Client: The target is Ribonuclease M5 from Clostridium botulinum: MIKEVIVVEGRDDITAVKRAVDAEMIAVGGFGINSKVIKKIREAQKRQGVIVLTDPDYAGEKIRKYICNRVKGVKHAYISQEEGTKEDDIGVENAAPEAIIRALNLAKCEVKQERKEFDMNDMIFFKLTANEESKERREKLGMALGIGYCNTNQFIKRLNNFGITKEEFIKAIKDLDKGNE

The starting nanobody is: QLQLQESGPGLVKPSETLSLTCTVSGGSIKIVFRYLGWIRQPPGKGLEWIGHIDFFGDPDYNPSLENRVTISVDTSKNQFSLKLSSVTAADTAVYYCARFRYRHRRLHKNYSYYRGQGTLVTVSS

Predicted starting complex, target first:
Amino acid sequence: MIKEVIVVEGRDDITAVKRAVDAEMIAVGGFGINSKVIKKIREAQKRQGVIVLTDPDYAGEKIRKYICNRVKGVKHAYISQEEGTKEDDIGVENAAPEAIIRALNLAKCEVKQERKEFDMNDMIFFKLTANEESKERREKLGMALGIGYCNTNQFIKRLNNFGITKEEFIKAIKDLDKGNE
Amino acid sequence: QLQLQESGPGLVKPSETLSLTCTVSGGSIKIVFRYLGWIRQPPGKGLEWIGHIDFFGDPDYNPSLENRVTISVDTSKNQFSLKLSSVTAADTAVYYCARFRYRHRRLHKNYSYYRGQGTLVTVSS
Repeated sequence: MIKEVIVVEGRDDITAVKRAVDAEMIAVGGFGINSKVIKKIREAQKRQGVIVLTDPDYAGEKIRKYICNRVKGVKHAYISQEEGTKEDDIGVENAAPEAIIRALNLAKCEVKQERKEFDMNDMIFFKLTANEESKERREKLGMALGIGYCNTNQFIKRLNNFGITKEEFIKAIKDLDKGNE
Repeated sequence: QLQLQESGPGLVKPSETLSLTCTVSGGSIKIVFRYLGWIRQPPGKGLEWIGHIDFFGDPDYNPSLENRVTISVDTSKNQFSLKLSSVTAADTAVYYCARFRYRHRRLHKNYSYYRGQGTLVTVSS
């Protein structure tokens, strides 16, 4: 069972997450976002921990950054754009319960110490950039590692910032290649 | 449920600043959690995205207009606004305020947006 409070953007996201798990929820709202909601999130973090789960788009990442800059130690859950897409709409409210459960179970805190374990050479070597299949490979690998989908430069940053070890990375690559073809 | 209504002068002299207000009704602007912004349609032409602002107050403007345009939000008045400086006859258009779900620098046929009825602004001596 998820013990952490799950922070999402809006009410439709609450509905979608509650179909997947039984957990306490906070919605951050929109143009009314303020220090009062941050105080609620900070209190929840102290009490039982917080997982932030936002839409897999630019706006969702801004909300995530806003929260983690003001509440330390929160965990990050990621849905891919593919998992969150229904027709032309992208959001957590569109994700299948299985995708939400996977994202919450893989949620991680960012590590405090700056890391440079991964770089562009790793992306090239493992065909995670500059290749026809690279976007799909980054998406699948990111979901398996719990760091979400992003462009190549952000993918390098997340591998480092979430403390992904070379061993974890290599295992995930091998699992990905076994499951494909 | 939310309704958007443009207001402002219909005639603006060249070189002056075009100033429009969008009033939100049927609910609070505070519950809007994506983008608020403006589009326009010059006579006989297609829709042109002017810009939008997110709920953190960060604007994103059409590059062709960005040095002349300002979008702002006043949640206490349930309004947001457009200012377009140094107007010319080329700025004559129907102006719409709108909600946008996604970040974009131009209109995209698959994006969902919701707009007001529009207001004609003519730039003329």

Consultant: All structures and binding outcomes here are computed predictions, with no experiment behind them.

Client: Numbering each chain sequentially, if the nanobody acquires R101H, which way does binding move?

Consultant: Sharply downward, the prediction says. R101 in CDR3 forms salt bridges with the target's D89 and E93, and with histidine no reliable pose emerges. A shorter, mostly neutral side chain probably cannot serve that acidic pair. The starting design remains the reference, our best so far.

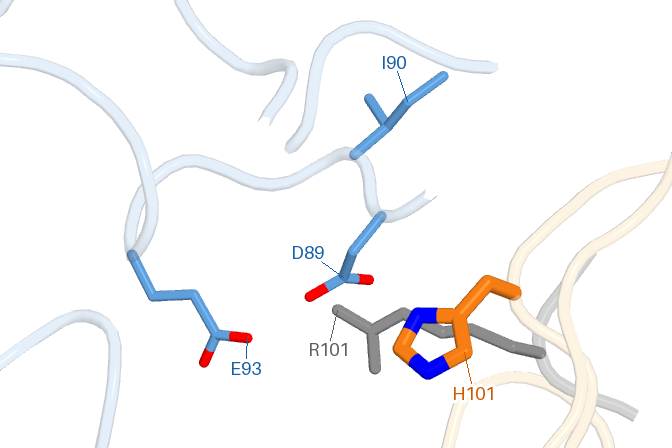
R101H is shown with the old side chain gray, the new one orange and target residues D89, I90 and E93 blue. Only one of the repeated predictions is pictured each time, with dashes for its possible hydrogen bonds; a bond that most other predictions lack is treated as absent in the text.

Client: How would you sum up R101M?

Consultant: A large predicted decline. Methionine is long and flexible, yet this design also lacks a convincing pose. That suggests the target's D89 and E93 need the positive charge as well as the reach.

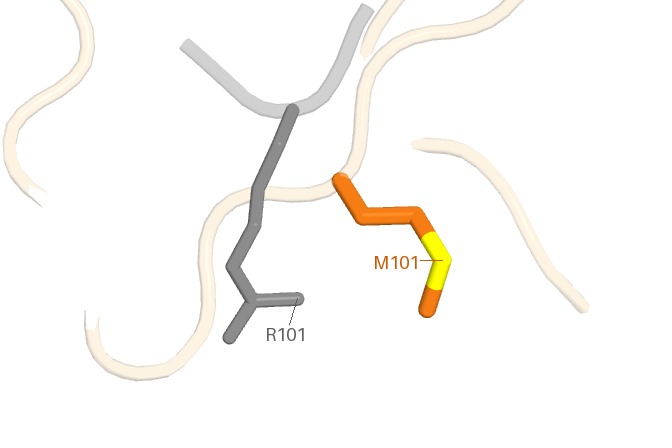
R101M is shown with the old binder laid onto the new pose and no target residue close enough to draw.

Client: What happens when the binder carries Y102N?

Consultant: Predicted binding deteriorates. In CDR3, asparagine keeps tyrosine's hydrogen bonds to the target backbone at D88 and I90, but loses the bond to D89 and the packing against D89 and I90. Those backbone bonds alone seem insufficient.

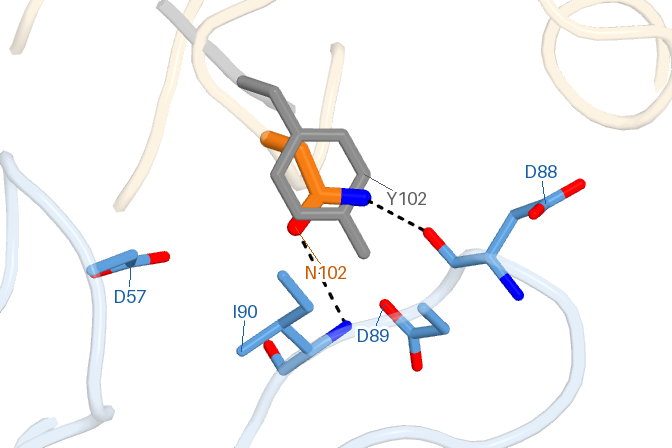
Y102N is shown with target residues D57, D88, D89 and I90.

Client: Which direction does F33T take binding?

Consultant: Upward, in the model. The CDR1 phenylalanine only grazes the target's E9, G29 and G30, whereas threonine rests against E9. A small polar group plausibly fits better beside that acid. This design becomes the reference.

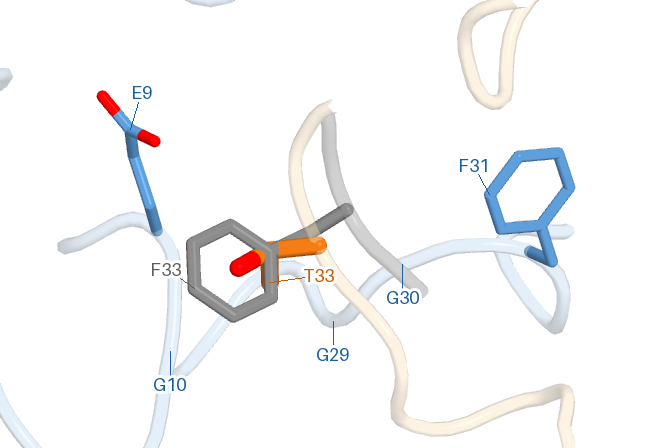
F33T is shown with target residues E9, G10, G29, G30 and F31.

Client: What is the consequence of N110K?

Consultant: None is predicted. N110 in CDR3 has no lasting target contact in the reference, and lysine adds a salt bridge to the target's E87. Meanwhile the binder's R101 loses its packing against target D89, among other shifts, so gains and losses may cancel. The swap is not kept.

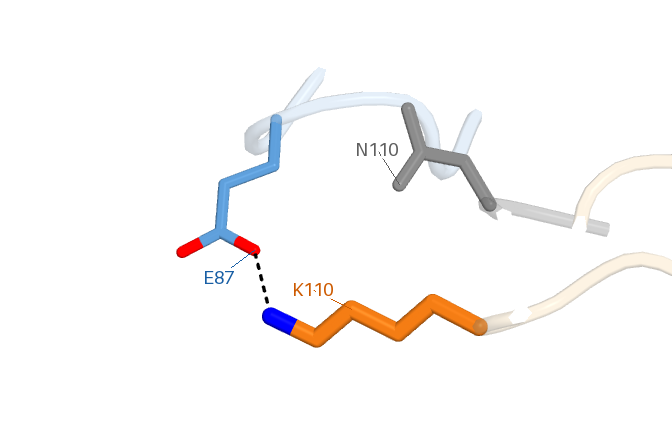
N110K is shown with target residue E87, the old binder laid onto the new pose.

Client: What becomes of binding with Y102G?

Consultant: It is expected to weaken. Tyrosine hydrogen-bonds to the target's D89 and the backbone of I90, while glycine holds nothing consistently. The neighbouring R101 also loses its salt bridge to target E93, perhaps because glycine loosens CDR3.

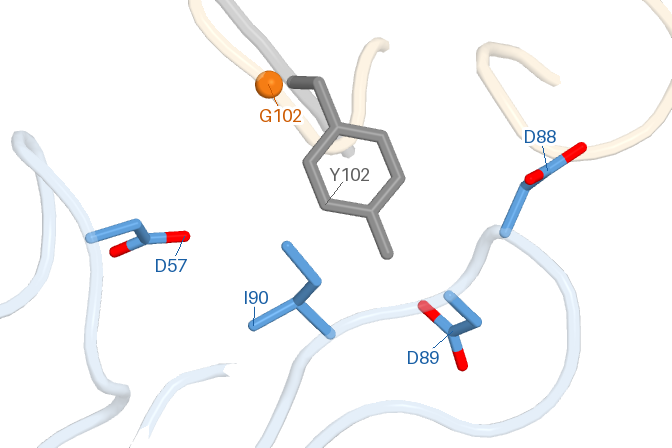
Y102G is shown with target residues D57, D88, D89 and I90.

Client: Suppose the reference acquires R103W. Where does binding go?

Consultant: Down, by the prediction. R103 in CDR3 lies against the target's Y58, and tryptophan finds no stable partner. The binder's Y102 also loses its hold on target D89 and I90, so the bulky ring may disturb the loop around it.

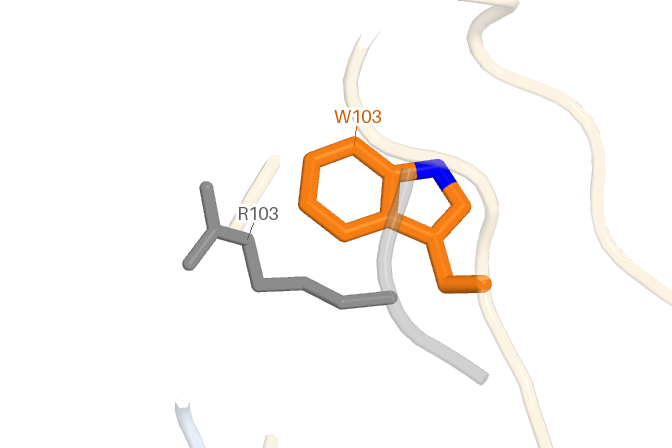
R103W is shown with the old binder laid onto the new pose and no target residue near enough to draw.

Client: What is the short verdict on F55N?

Consultant: A slight predicted improvement. The CDR2 phenylalanine touches the target's G30, F31, I33 and I63. Asparagine gives up both isoleucines but adds a hydrogen bond to the backbone of G30, which may just outweigh the lost packing. F55N joins F33T in the reference.

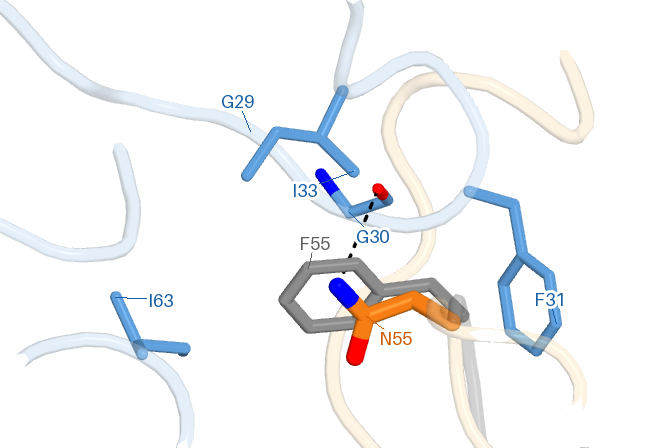
F55N is shown with target residues G29, G30, F31, I33 and I63.

Client: How does binding fare with K30N?

Consultant: It worsens in the model. Both residues at this CDR1 position make the same backbone hydrogen bonds with the target's G30, F31 and G32, so local contacts don't explain the drop. Farther away, the binder's R101 loses its salt bridge to target E93, which may contribute.

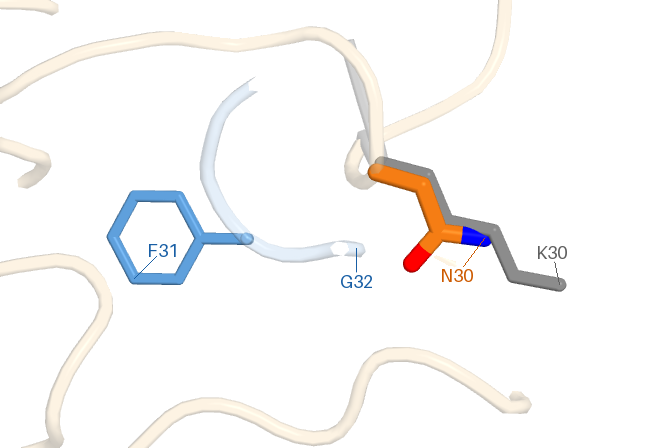
K30N is shown with target residues F31 and G32.

Client: Would Y102R move binding up or down?

Consultant: Probably neither, as the prediction stays flat. Arginine trades tyrosine's hydrogen bonds to the target's D89 and I90 for packing against I90. Its length and charge may compensate beside this acidic loop in a way asparagine and glycine cannot. The reference keeps tyrosine.

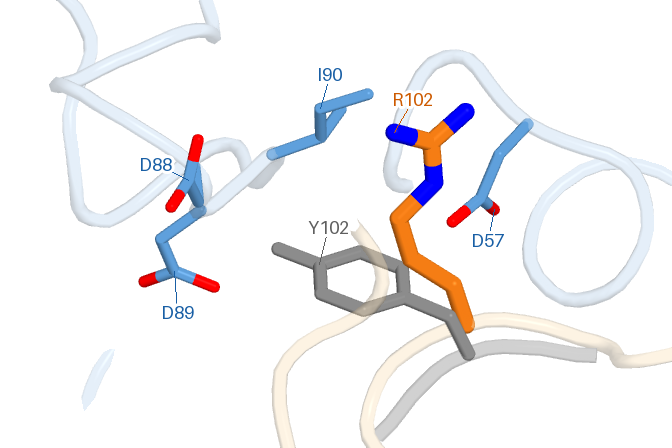
Y102R is shown with target residues D57, D88, D89 and I90.

Client: Briefly, what is the effect of R34Y?

Consultant: A steep predicted decline. R34 in CDR1 forms salt bridges with the target's E9, D55 and D57, and with tyrosine the binder has no dependable placement. A neutral ring presumably cannot satisfy that cluster of negative charge.

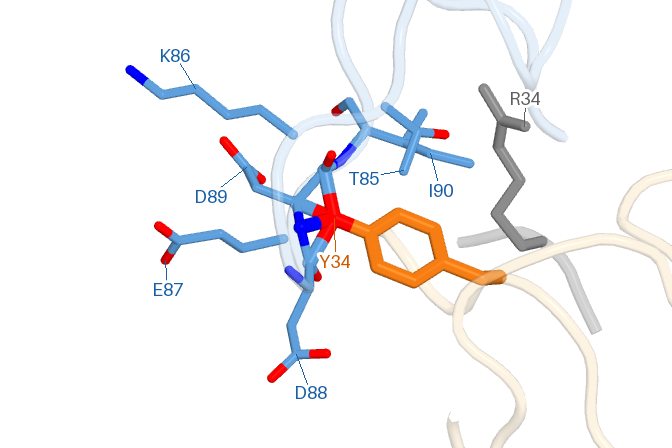
R34Y is shown with target residues T85 through I90, the old binder laid onto the new pose.

Client: What happens if the binder carries N55Y?

Consultant: Predicted binding improves. Tyrosine recovers the contacts with the target's I33 and I63, keeps G30 and F31, reaches G29 and hydrogen-bonds to E9. It seems to combine phenylalanine's packing with a polar anchor, as asparagine offers. The reference now carries T33 and Y55.

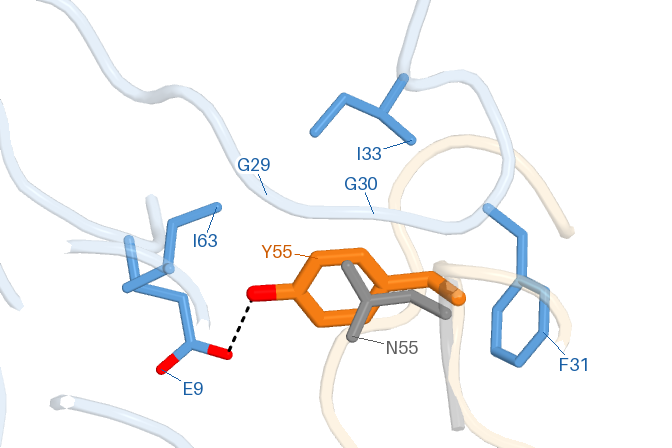
N55Y is shown with target residues E9, G29, G30, F31, I33 and I63.

Client: If that reference takes on T33R, which way does binding go?

Consultant: Downward, according to the model, even though arginine forms salt bridges with the target's E9, D13, D55 and E93. Threonine's contact with target G29 disappears, and the binder's Y55 loses its hydrogen bond to E9. A large residue here may crowd its neighbours, which fits threonine also outperforming phenylalanine.

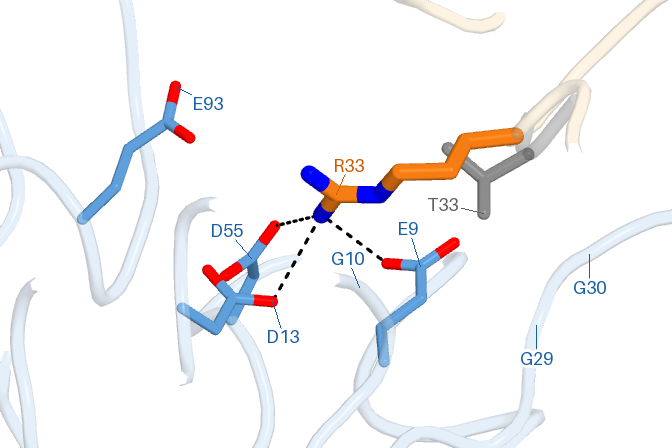
T33R is shown with target residues including E9, D13, D55 and E93.

Client: Can you describe the consequence of I53V?

Consultant: Negligible, as computed. Isoleucine and valine at this CDR2 position both merely brush the target's F31, so trimming the side chain probably costs little. The reference retains I53.

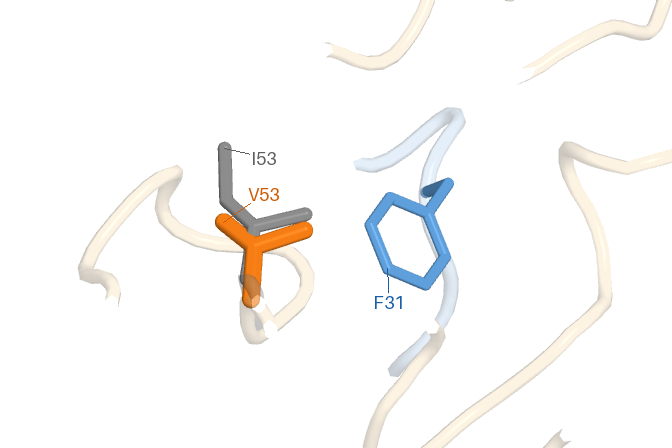
I53V is shown with target residue F31.

Client: What does D54W do to binding?

Consultant: It is predicted to deteriorate badly. D54 in CDR2 forms a salt bridge with the target's K62, and the tryptophan design yields no trustworthy pose. Lost charge, added bulk or both could be responsible.

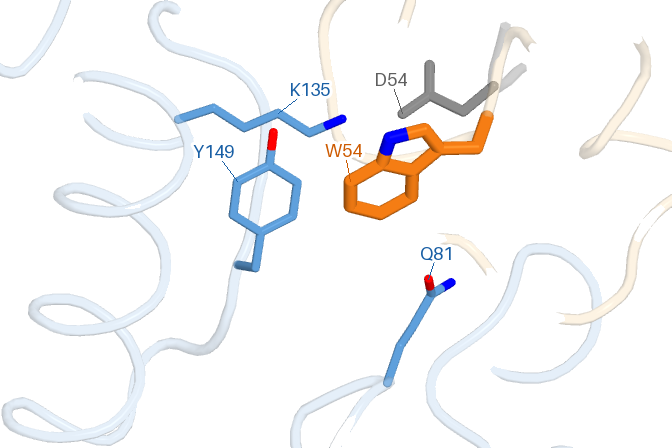
D54W is shown with target residues Q81, K135 and Y149, the old binder laid onto the new pose.

Client: Where would I29D send binding?

Consultant: Far downward, in the prediction. I29 in CDR1 hardly meets the target's F31. Aspartate contacts target G10, R11 and G29, but the pose shifts and the binder's K30 loses its backbone bonds to F31 and G32. The isoleucine may support the shape of CDR1 despite making so little contact itself.

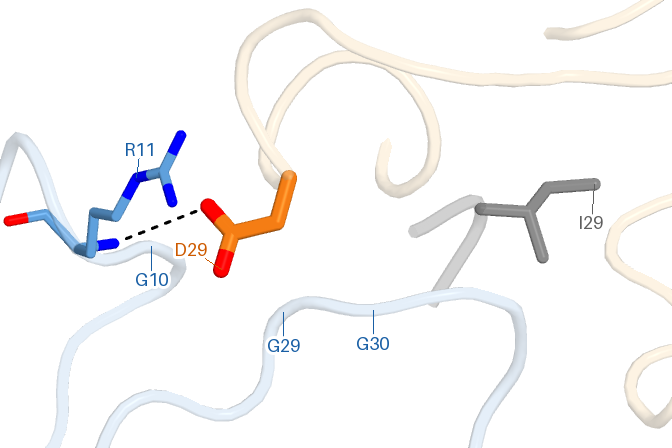
I29D is shown with target residues G10, R11, G29 and G30, the old binder laid onto the new pose.

Client: In short, what effect does K30N have on the present reference?

Consultant: Essentially none is predicted. Asparagine preserves the backbone bonds to the target's F31 and G32, which need no particular side chain. The same swap hurts in the earlier background, so its effect seems to depend on context. K30 stays.

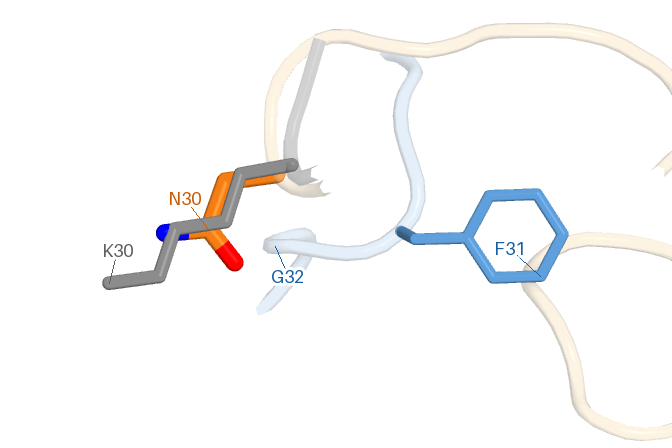
K30N is shown with target residues F31 and G32.

Client: How does binding respond to D58E?

Consultant: Modelled binding falls. Either acid at this CDR2 position forms a salt bridge with the target's K62, so the contacts offer no clear explanation. The longer side chain might hold that bridge in a less favorable geometry.

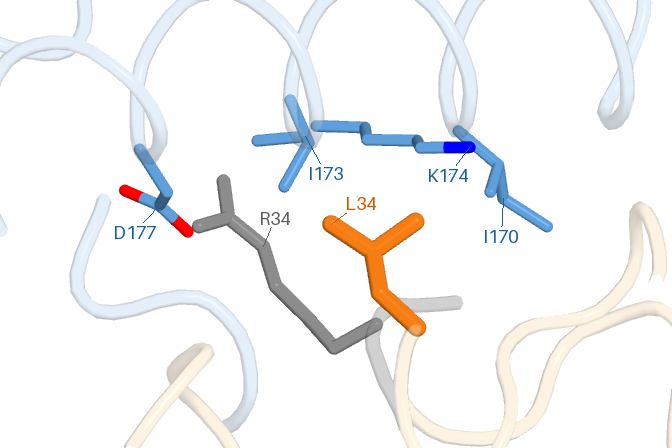
R34L is shown with target residues I170, I173, K174 and D177, the old binder laid onto the new pose.

Client: Taking the swaps in their proper order, R34L precedes D58E. What happens with R34L?

Consultant: Predicted binding deteriorates greatly. Leucine cannot replace arginine's salt bridges to the target's E9, D55 and D57, and no credible pose results. With tyrosine faring as poorly, the missing charge is the likely cause.

Client: And where does D58E then leave the reference?

Consultant: Unchanged, since its predicted binding moves downward. D58 stays.

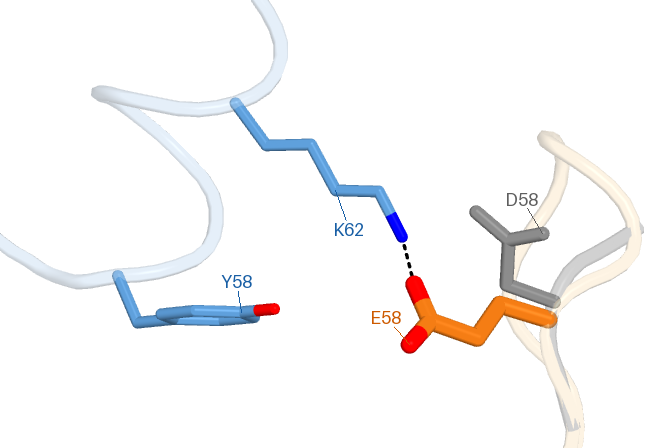
D58E is shown with target residues Y58 and K62.

Client: Which design is best overall?

Consultant: The one carrying F33T+F55Y relative to the start: QLQLQESGPGLVKPSETLSLTCTVSGGSIKIVTRYLGWIRQPPGKGLEWIGHIDYFGDPDYNPSLENRVTISVDTSKNQFSLKLSSVTAADTAVYYCARFRYRHRRLHKNYSYYRGQGTLVTVSS

Its predicted binding is far better than the starting design's, though the modelled interface is only moderately confident.

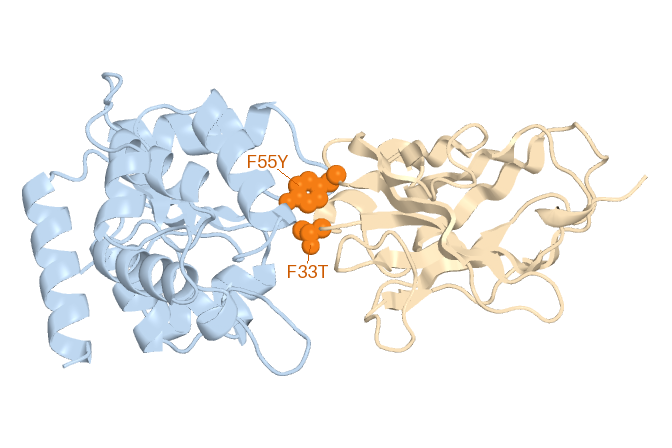
The final complex is shown with the target pale blue, the binder pale orange and the side chains changed by F33T+F55Y as orange spheres.

Client: What does this target want from a binder?

Consultant: The predictions favor matched charges: arginine at binder position 34 for the target's E9, D55 and D57, arginine at 101 for its D89 and E93, and aspartates at 54 and 58 for its K62. Around the target's F31, they favor backbone pairing from the binder's K30 and V32, with packing from V32, L36, V73 and T75.

They also favor a small threonine at binder position 33, and aromatic rings at 55 and 56 against the target's I33 and I63, with tyrosine at 55 reaching E9. In CDR3, position 102 does best with tyrosine or arginine, and 103 with arginine over tryptophan. They argue against removing the charges at 34, 54 or 101, putting an acid at 29, or adding bulk at 33, even when it brings new salt bridges.